# A minibinder for an EF-hand domain-containing protein

A valine sits on a target helix among glutamates and lysines, a nonpolar side chain in highly charged company. Together with a nearby leucine and a second valine, it forms a small hydrophobic patch. The target is an EF-hand domain-containing protein from Gammaproteobacteria, possibly a single domain of it, and the binder is a 72-residue miniprotein.

Target sequence: MAVSEESRKAFVEHIMLQVFDDQYIDRQEEKKILEEGVKKGLGVEEGLAIMRQTAQEKGLGLERDAEERTKDMLEAFANNDGKVDKKEFEDAMAIFKKHSKGKIHADEMKKRMKKMMVENGWKAKEGFFGKWFSAIEG

Starting binder: NKKRREASKRRMRRELAILMRRAKRLGGPTGRELHQEIALIQIDAYMAETDAEANAAGRKVARVRRKVKAAQ

In silico complex, binder last:
């Protein structure tokens, strides 16, 4: 079902009203925004696309997008040679920080990234730099 | 793990699309209620990040499948 320009504009305005204060949309906020759009006839895939486009155009942080980008990088690194080294982890964390607009503390980012790797079976390469991954709380 | 979870999510999304078409064909108050229920489950299926969340979405799919079958 195609989304009319009027419906798209109304949904964008709804997004902006919900997140104006901190320029950051967490997963629960996004889910609620999508639920309201769906109740008004918006398709789920269209709503997800509008969320991403709006965040990009308006300079908003979108937690789901930031986490997906981070996960994709960690997965690519893990699949490349079987393990994620410290530099690769730090590169992925920089992407996480960029797309979350710095709204997530570094310790929390590391904790979430470790959880991503553990849940998906992606191994860390620990060696010359010590136990950098094992030391992450969480 | 994530690979199994993502495959499960893709299967749920495919089934939800079929159920959505059936709900739209039903029409009336029942069809509209099922349409909304299915769309909300689609959001759950797209946004699930843990096995627990995916399993909960799967249970909702099973429930709505029975409702659609019963309404046809």
């Amino acid at each position: 079902m195609a989304v009319s320009e009027e419906s798209r504009k109304a949904f964008v305005e709804h997004i902006m009203l919900q997140v104006f204060d901190d320029q950051y949309i967490d997963r629960q906020e996004e889910k609620k925004i999508l639920e309201e759009g769906v109740k008004k006839g918006l398709g789920v895939e269209e709503g997800l696309a509008i969320m991403r486009q709006t965040a990009q155009e308006k300079g908003l942080g979108l937690e789901r997008d930031a986490e997906e980008r981070t996960k994709d990088m960690l997965e690519a690194f893990a699949n490349n040679d079987g393990k994620v080294d410290k530099k690769e982890f730090e590169d992925a964390m920089a992407i996480f920080k960029k797309h979350s607009k710095g709204k997530i503390h570094a310790d929390e980012m590391k904790k979430r990234m470790k959880k991503m790797m553990v849940e998906n079976g992606w191994k860390a390469k620990e060696g010359f730099f010590g136990k950098w991954f094992s030391a992450i709380e969480g | 793990n994530k690979k199994r979870r993502e495959a499960s999510k893709r299967r749920m999304r495919r089934e939800l699309a079929i159920l959505m078409r059936r709900a739209k064909r039903l029409g009336g108050p029942t069809g509209r209620e099922l349409h909304q229920e299915i769309a909300l489950i689609q959001i759950d299926a797209y946004m699930a990040e843990t096995d627990a969340e995916a399993n909960a979405a799967g249970r909702k799919v099973a429930r709505v499948r029975r409702k659609v079958k019963a309404a046809q």

All structures and binding outcomes here come from computation, and none has been measured.

The patch consists of target V38, L34 and V44. The binder lays helix 2 across it, while the following loop meets target R27 and the tip of helix 1 reaches target N120. Each variant carries one mutation and is compared with the parent, meaning the best design so far.

## The tip of helix 1 and the surface around target V38

What does K to P at position 2, at the tip of the binder's helix 1, do?

The predicted effect is positive, and this variant becomes the parent. K2 forms a salt bridge with target E75 and rests against target N120, with a backbone hydrogen bond to it. P2 trades these for packing against target E119. Proline suits the first turn of a helix, and removing a lysine may ease repulsion in this very basic stretch of the binder.

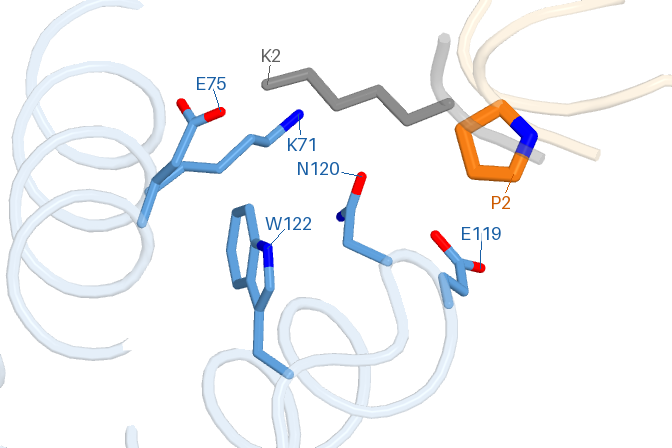
K to P at position 2, with the old side chain in gray, the new one in orange, and target residues including E75, E119 and N120 in blue. These views use one predicted model apiece and draw its polar contacts as dashes; a bond that most other predictions lack is treated as absent in the text.

How does A to Q at position 39, in helix 2, fare?

It is predicted to be harmless but no improvement, so the parent keeps alanine. A39 touches only target V38, whereas glutamine also reaches target V44 and hydrogen-bonds to the backbone of target L42. Binder M47 meanwhile exchanges target K31 for R64. The cost of pinning down a flexible polar side chain may cancel the added contacts.

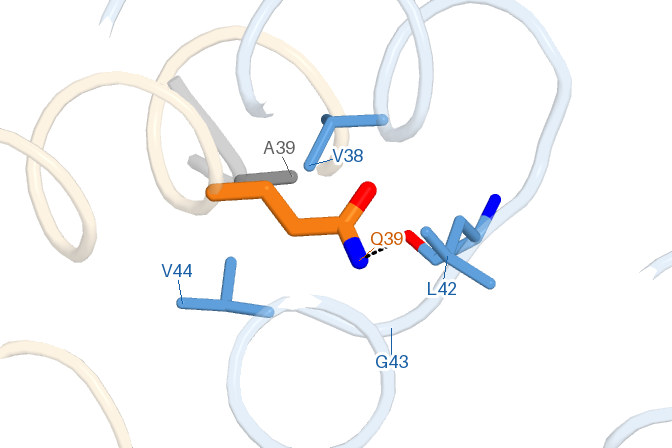
A to Q at position 39, beside target V38, L42 and V44.

And A to L at position 39?

This mutation is predicted to be harmful and is dropped. Leucine meets target V38 just as alanine does, but binder Q42 loses target V44, and binder K60 comes near the like charge of target K31. The branched side chain probably nudges the helix out of its preferred seat.

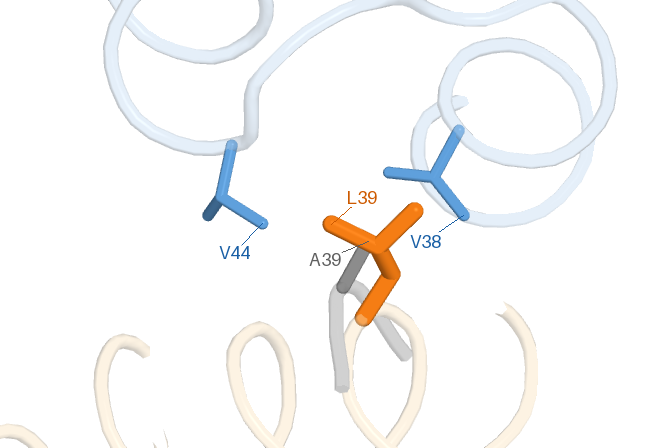
A to L at position 39, with target V38 and V44.

What follows from L to P at position 40, also in helix 2?

The predicted effect is negative, and leucine stays. L40 lies against target E35 and V38, while proline holds no lasting contact. The salt bridge from binder D44 to target K31 disappears, and binder Y46 shifts from target V44 toward E30 and L34. Proline within a helix breaks backbone hydrogen bonding, so distortion may compound the lost packing.

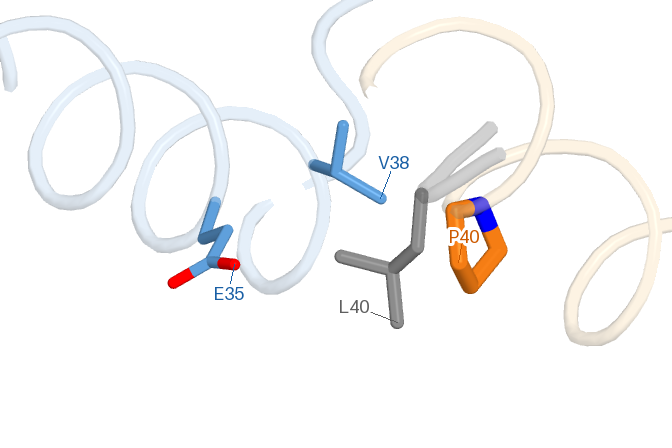
L to P at position 40, facing target E35 and V38.

## The loop, the tip and the center of the patch

What is the effect of E to F at position 49, in the binder's loop?

The predicted effect is neutral, leaving the parent unchanged. E49 packs against target R27 and forms a salt bridge with it, but also sits near the negative charge of target E67. Phenylalanine lies against both. Giving up an attraction while shedding a repulsion seems to be an even trade.

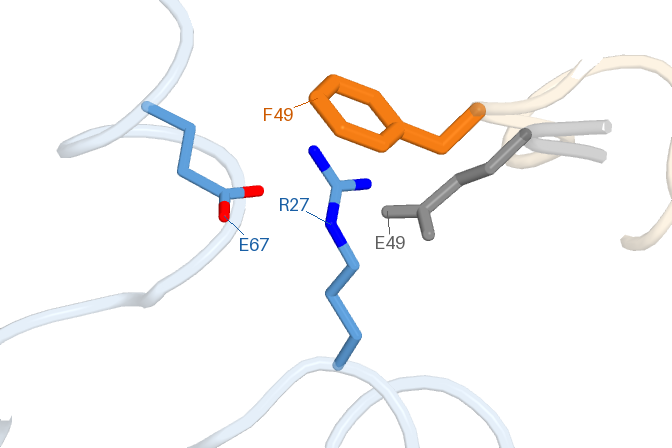
E to F at position 49, with target R27 and E67.

How does P to N at position 2 compare with the parent?

It is predicted to be harmless, with no gain, and proline is retained. In place of proline's contact with target E119, asparagine touches target N120 and hydrogen-bonds to it. Asparagine is also common at the start of helices, which may help it stand in here.

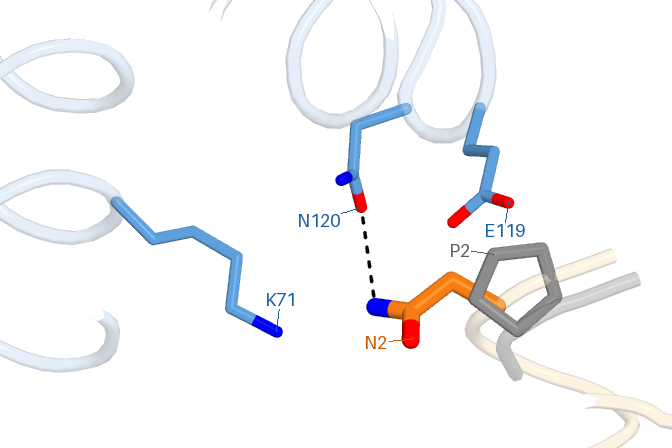
P to N at position 2, near target K71, E119 and N120.

What comes of I to V at position 43, in helix 2?

The mutation is predicted to be helpful and is carried forward. I43 contacts target L34, E35, V38 and V44, and valine, one carbon smaller, keeps all but V44. Binder M47 now reaches target L34, and binder L40 takes over from Q36 against target K39. A smaller central residue plausibly lets its neighbors settle closer.

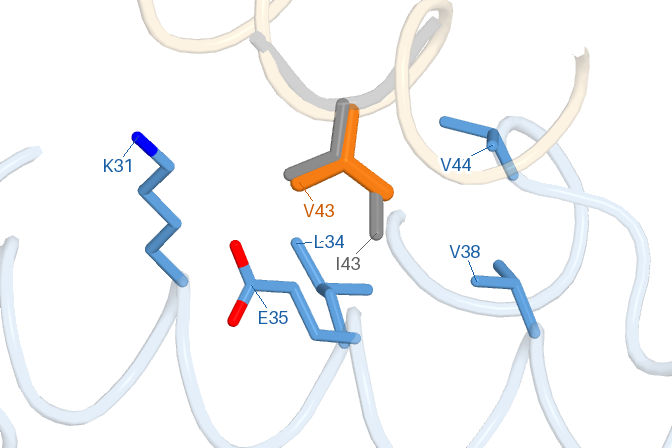
I to V at position 43, among target L34, E35, V38 and V44.

What about P to D at position 2?

Here the predicted effect is neutral, so P2 remains. In the current parent, proline touches target E119 and N120. Aspartate keeps the N120 contact, adds a hydrogen bond to it and forms a salt bridge with target K71. Such polar pairings may earn little at an edge where water competes for them.

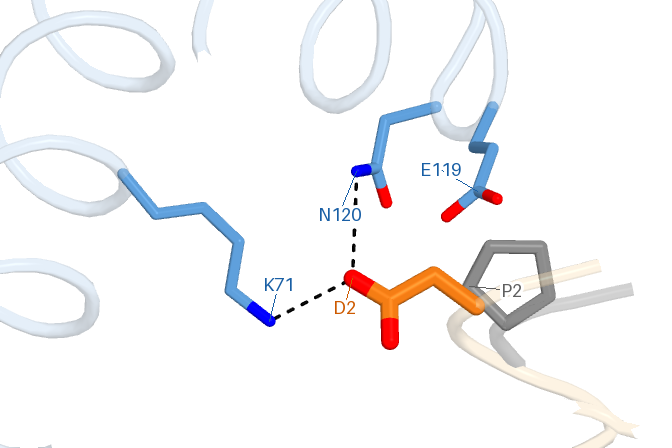
P to D at position 2, alongside target K71, E119 and N120.

How does the design respond to V to M at position 43?

The predicted effect is strongly negative, and valine stays. V43 nestles against target L34, E35 and V38, but the methionine variant cannot be placed reliably on the target, so it has no contacts to compare. Since valine also outranks isoleucine, the likely problem is too little room for a long side chain.

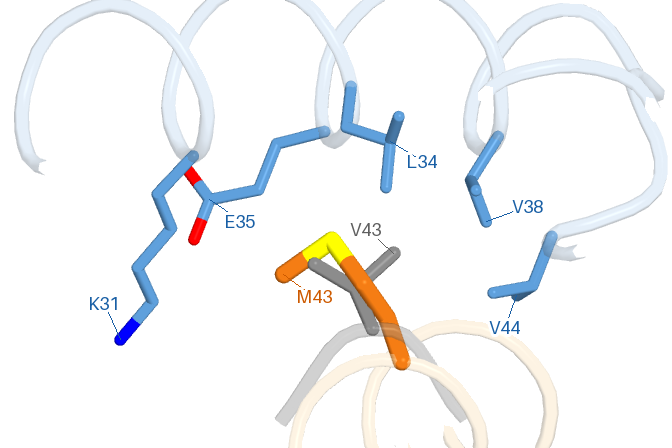
V to M at position 43, with target L34, E35 and V38.

And V to P at position 43?

This is predicted to be harmful, and the parent stands. Proline keeps target L34 and E35 but swaps V38 for V44. Elsewhere, binder A39, M47 and P2 lose target V38, L34 and N120, respectively. Small size alone appears insufficient, perhaps because proline bends the helix that positions the other side chains.

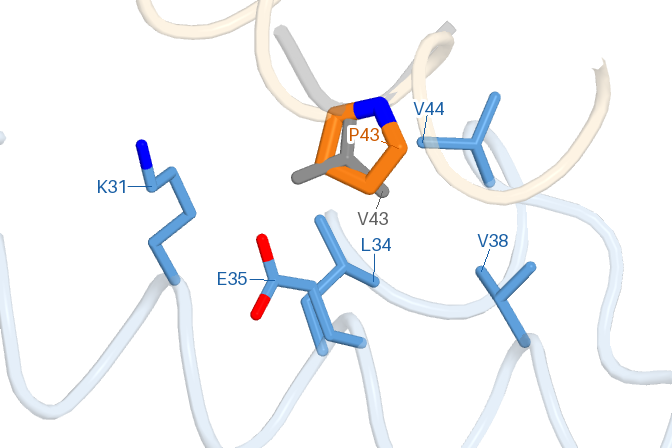
V to P at position 43, shown with target L34, E35, V38 and V44.

## The flanks of the patch

What happens with M to R at position 47, near the end of helix 2?

It is predicted to be very harmful and is not kept. M47 packs against target E30, K31 and L34, whereas the arginine variant yields no trustworthy bound arrangement. Methionine can lie along the nonpolar stems of charged residues. Arginine would presumably bring a positive charge against that leucine and close to target K31 and R64.

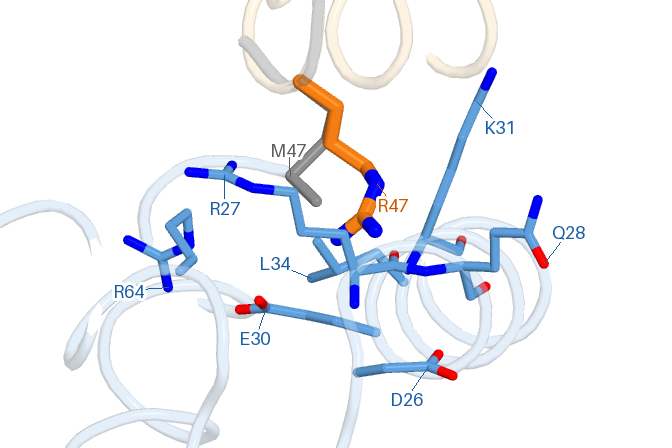
M to R at position 47, with the variant laid onto the parent's pose near target E30, K31, L34 and R64.

Does Q to E at position 42, in helix 2, change anything?

The predicted effect is negligible, and glutamine remains. Q42 rests on target V44, which glutamate only grazes. Binder Q36 regains target K39, while binder M47 loses target L34. These shifts seem to balance, suggesting that position 42 has some latitude.

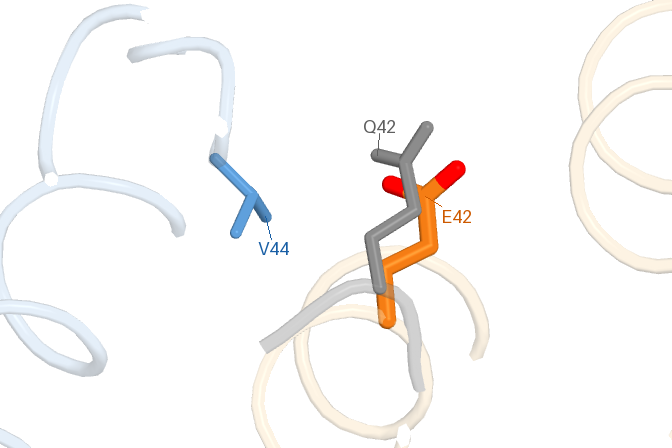
Q to E at position 42, next to target V44.

How does D to N at position 44, on the same helix, turn out?

The predicted effect is negative, so aspartate is retained. Binder D44 forms a salt bridge with target K31 despite lying near the like charge of target E35. Asparagine removes that repulsion but offers K31 only a hydrogen bond. As the two side chains are similar in shape, the charge pairing appears to be worth more than the repulsion costs.

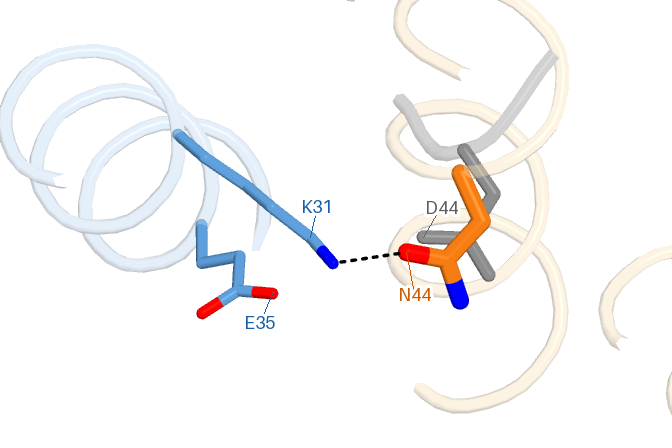
D to N at position 44, opposite target K31 and E35.

## The edges at target R27 and N120

What does E to Y at position 49, in the loop, bring?

It is predicted to be helpful, and this variant becomes the parent. Tyrosine gives up glutamate's salt bridge with target R27 and packs against both R27 and target E67. A ring with a polar hydroxyl may suit these charged surroundings. Phenylalanine touches the same residues without a gain, however, so the contacts alone do not explain the result.

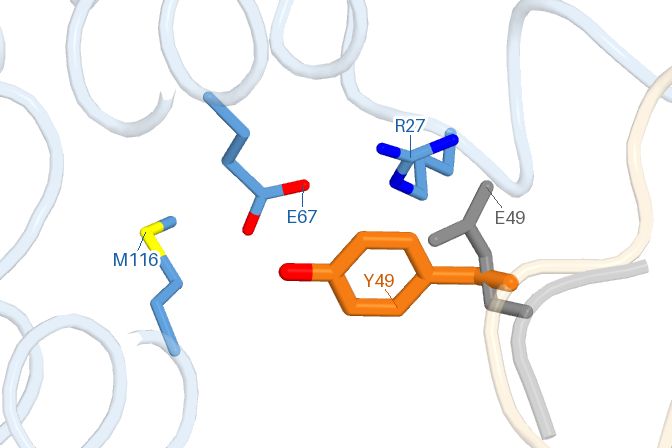
E to Y at position 49, with target R27, E67 and M116.

How does P to K at position 2 fare in this parent?

Restoring the lysine is predicted to be harmful, and proline stays. P2 touches target E119 and N120. Lysine lies against target K71 and N120, with a backbone hydrogen bond to N120 and a salt bridge to target D72. Since asparagine and aspartate both match proline, positive charge may be the liability, close as it is to target K71 and the binder's own basic residues.

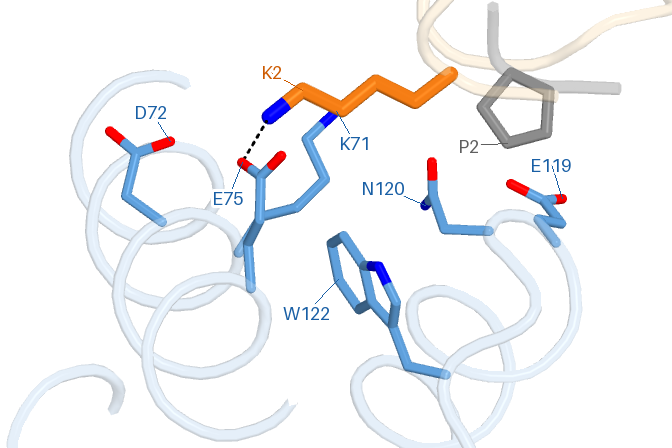
P to K at position 2, near target K71, D72, E119 and N120.

What results from Y to N at position 49?

The mutation is predicted to be harmless without being helpful, so tyrosine is kept. Asparagine loses the ring's contact with target E67 but still touches target R27 and adds a hydrogen bond to it. A ring therefore seems optional, and what the two residues share is an uncharged side chain with a polar group.

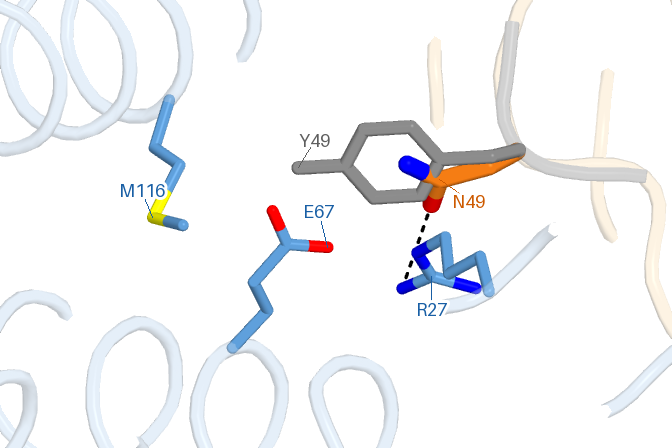
Y to N at position 49, beside target R27, E67 and M116.

## The interface as a whole

The best design combines K to P at position 2, I to V at position 43 and E to Y at position 49. Relative to the start, the predicted effect is strongly positive, and the interface is modelled with confidence.

Its sequence: NPKRREASKRRMRRELAILMRRAKRLGGPTGRELHQEIALIQVDAYMAYTDAEANAAGRKVARVRRKVKAAQ

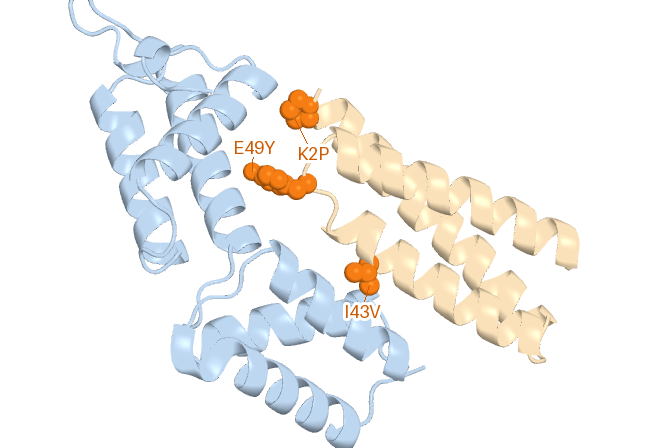
The whole final complex, with the target in pale blue, the binder in pale orange and the side chains that differ from the start as orange spheres.

The predictions favor an unbroken helix 2 with a compact nonpolar center. V43 fits against target L34, E35 and V38, flanked by a small A39 and a hydrophobic L40, with glutamine also tolerated at 39. Alongside, the flexible, uncharged M47 covers target E30, K31, L34 and R64, and the negative D44 pairs with target K31. Binder Y46 lies against target V44, E45 and L48 and hydrogen-bonds to E45, though no variant tests its importance.

The edges allow more choice. Binder position 42 accepts glutamine or glutamate, position 49 does best with tyrosine or asparagine, and position 2 takes proline, asparagine or aspartate. What the predictions disfavor is lysine at 2, leucine at 39, proline at 40 or 43, loss of the charge at 44 and, above all, methionine at 43 or arginine at 47.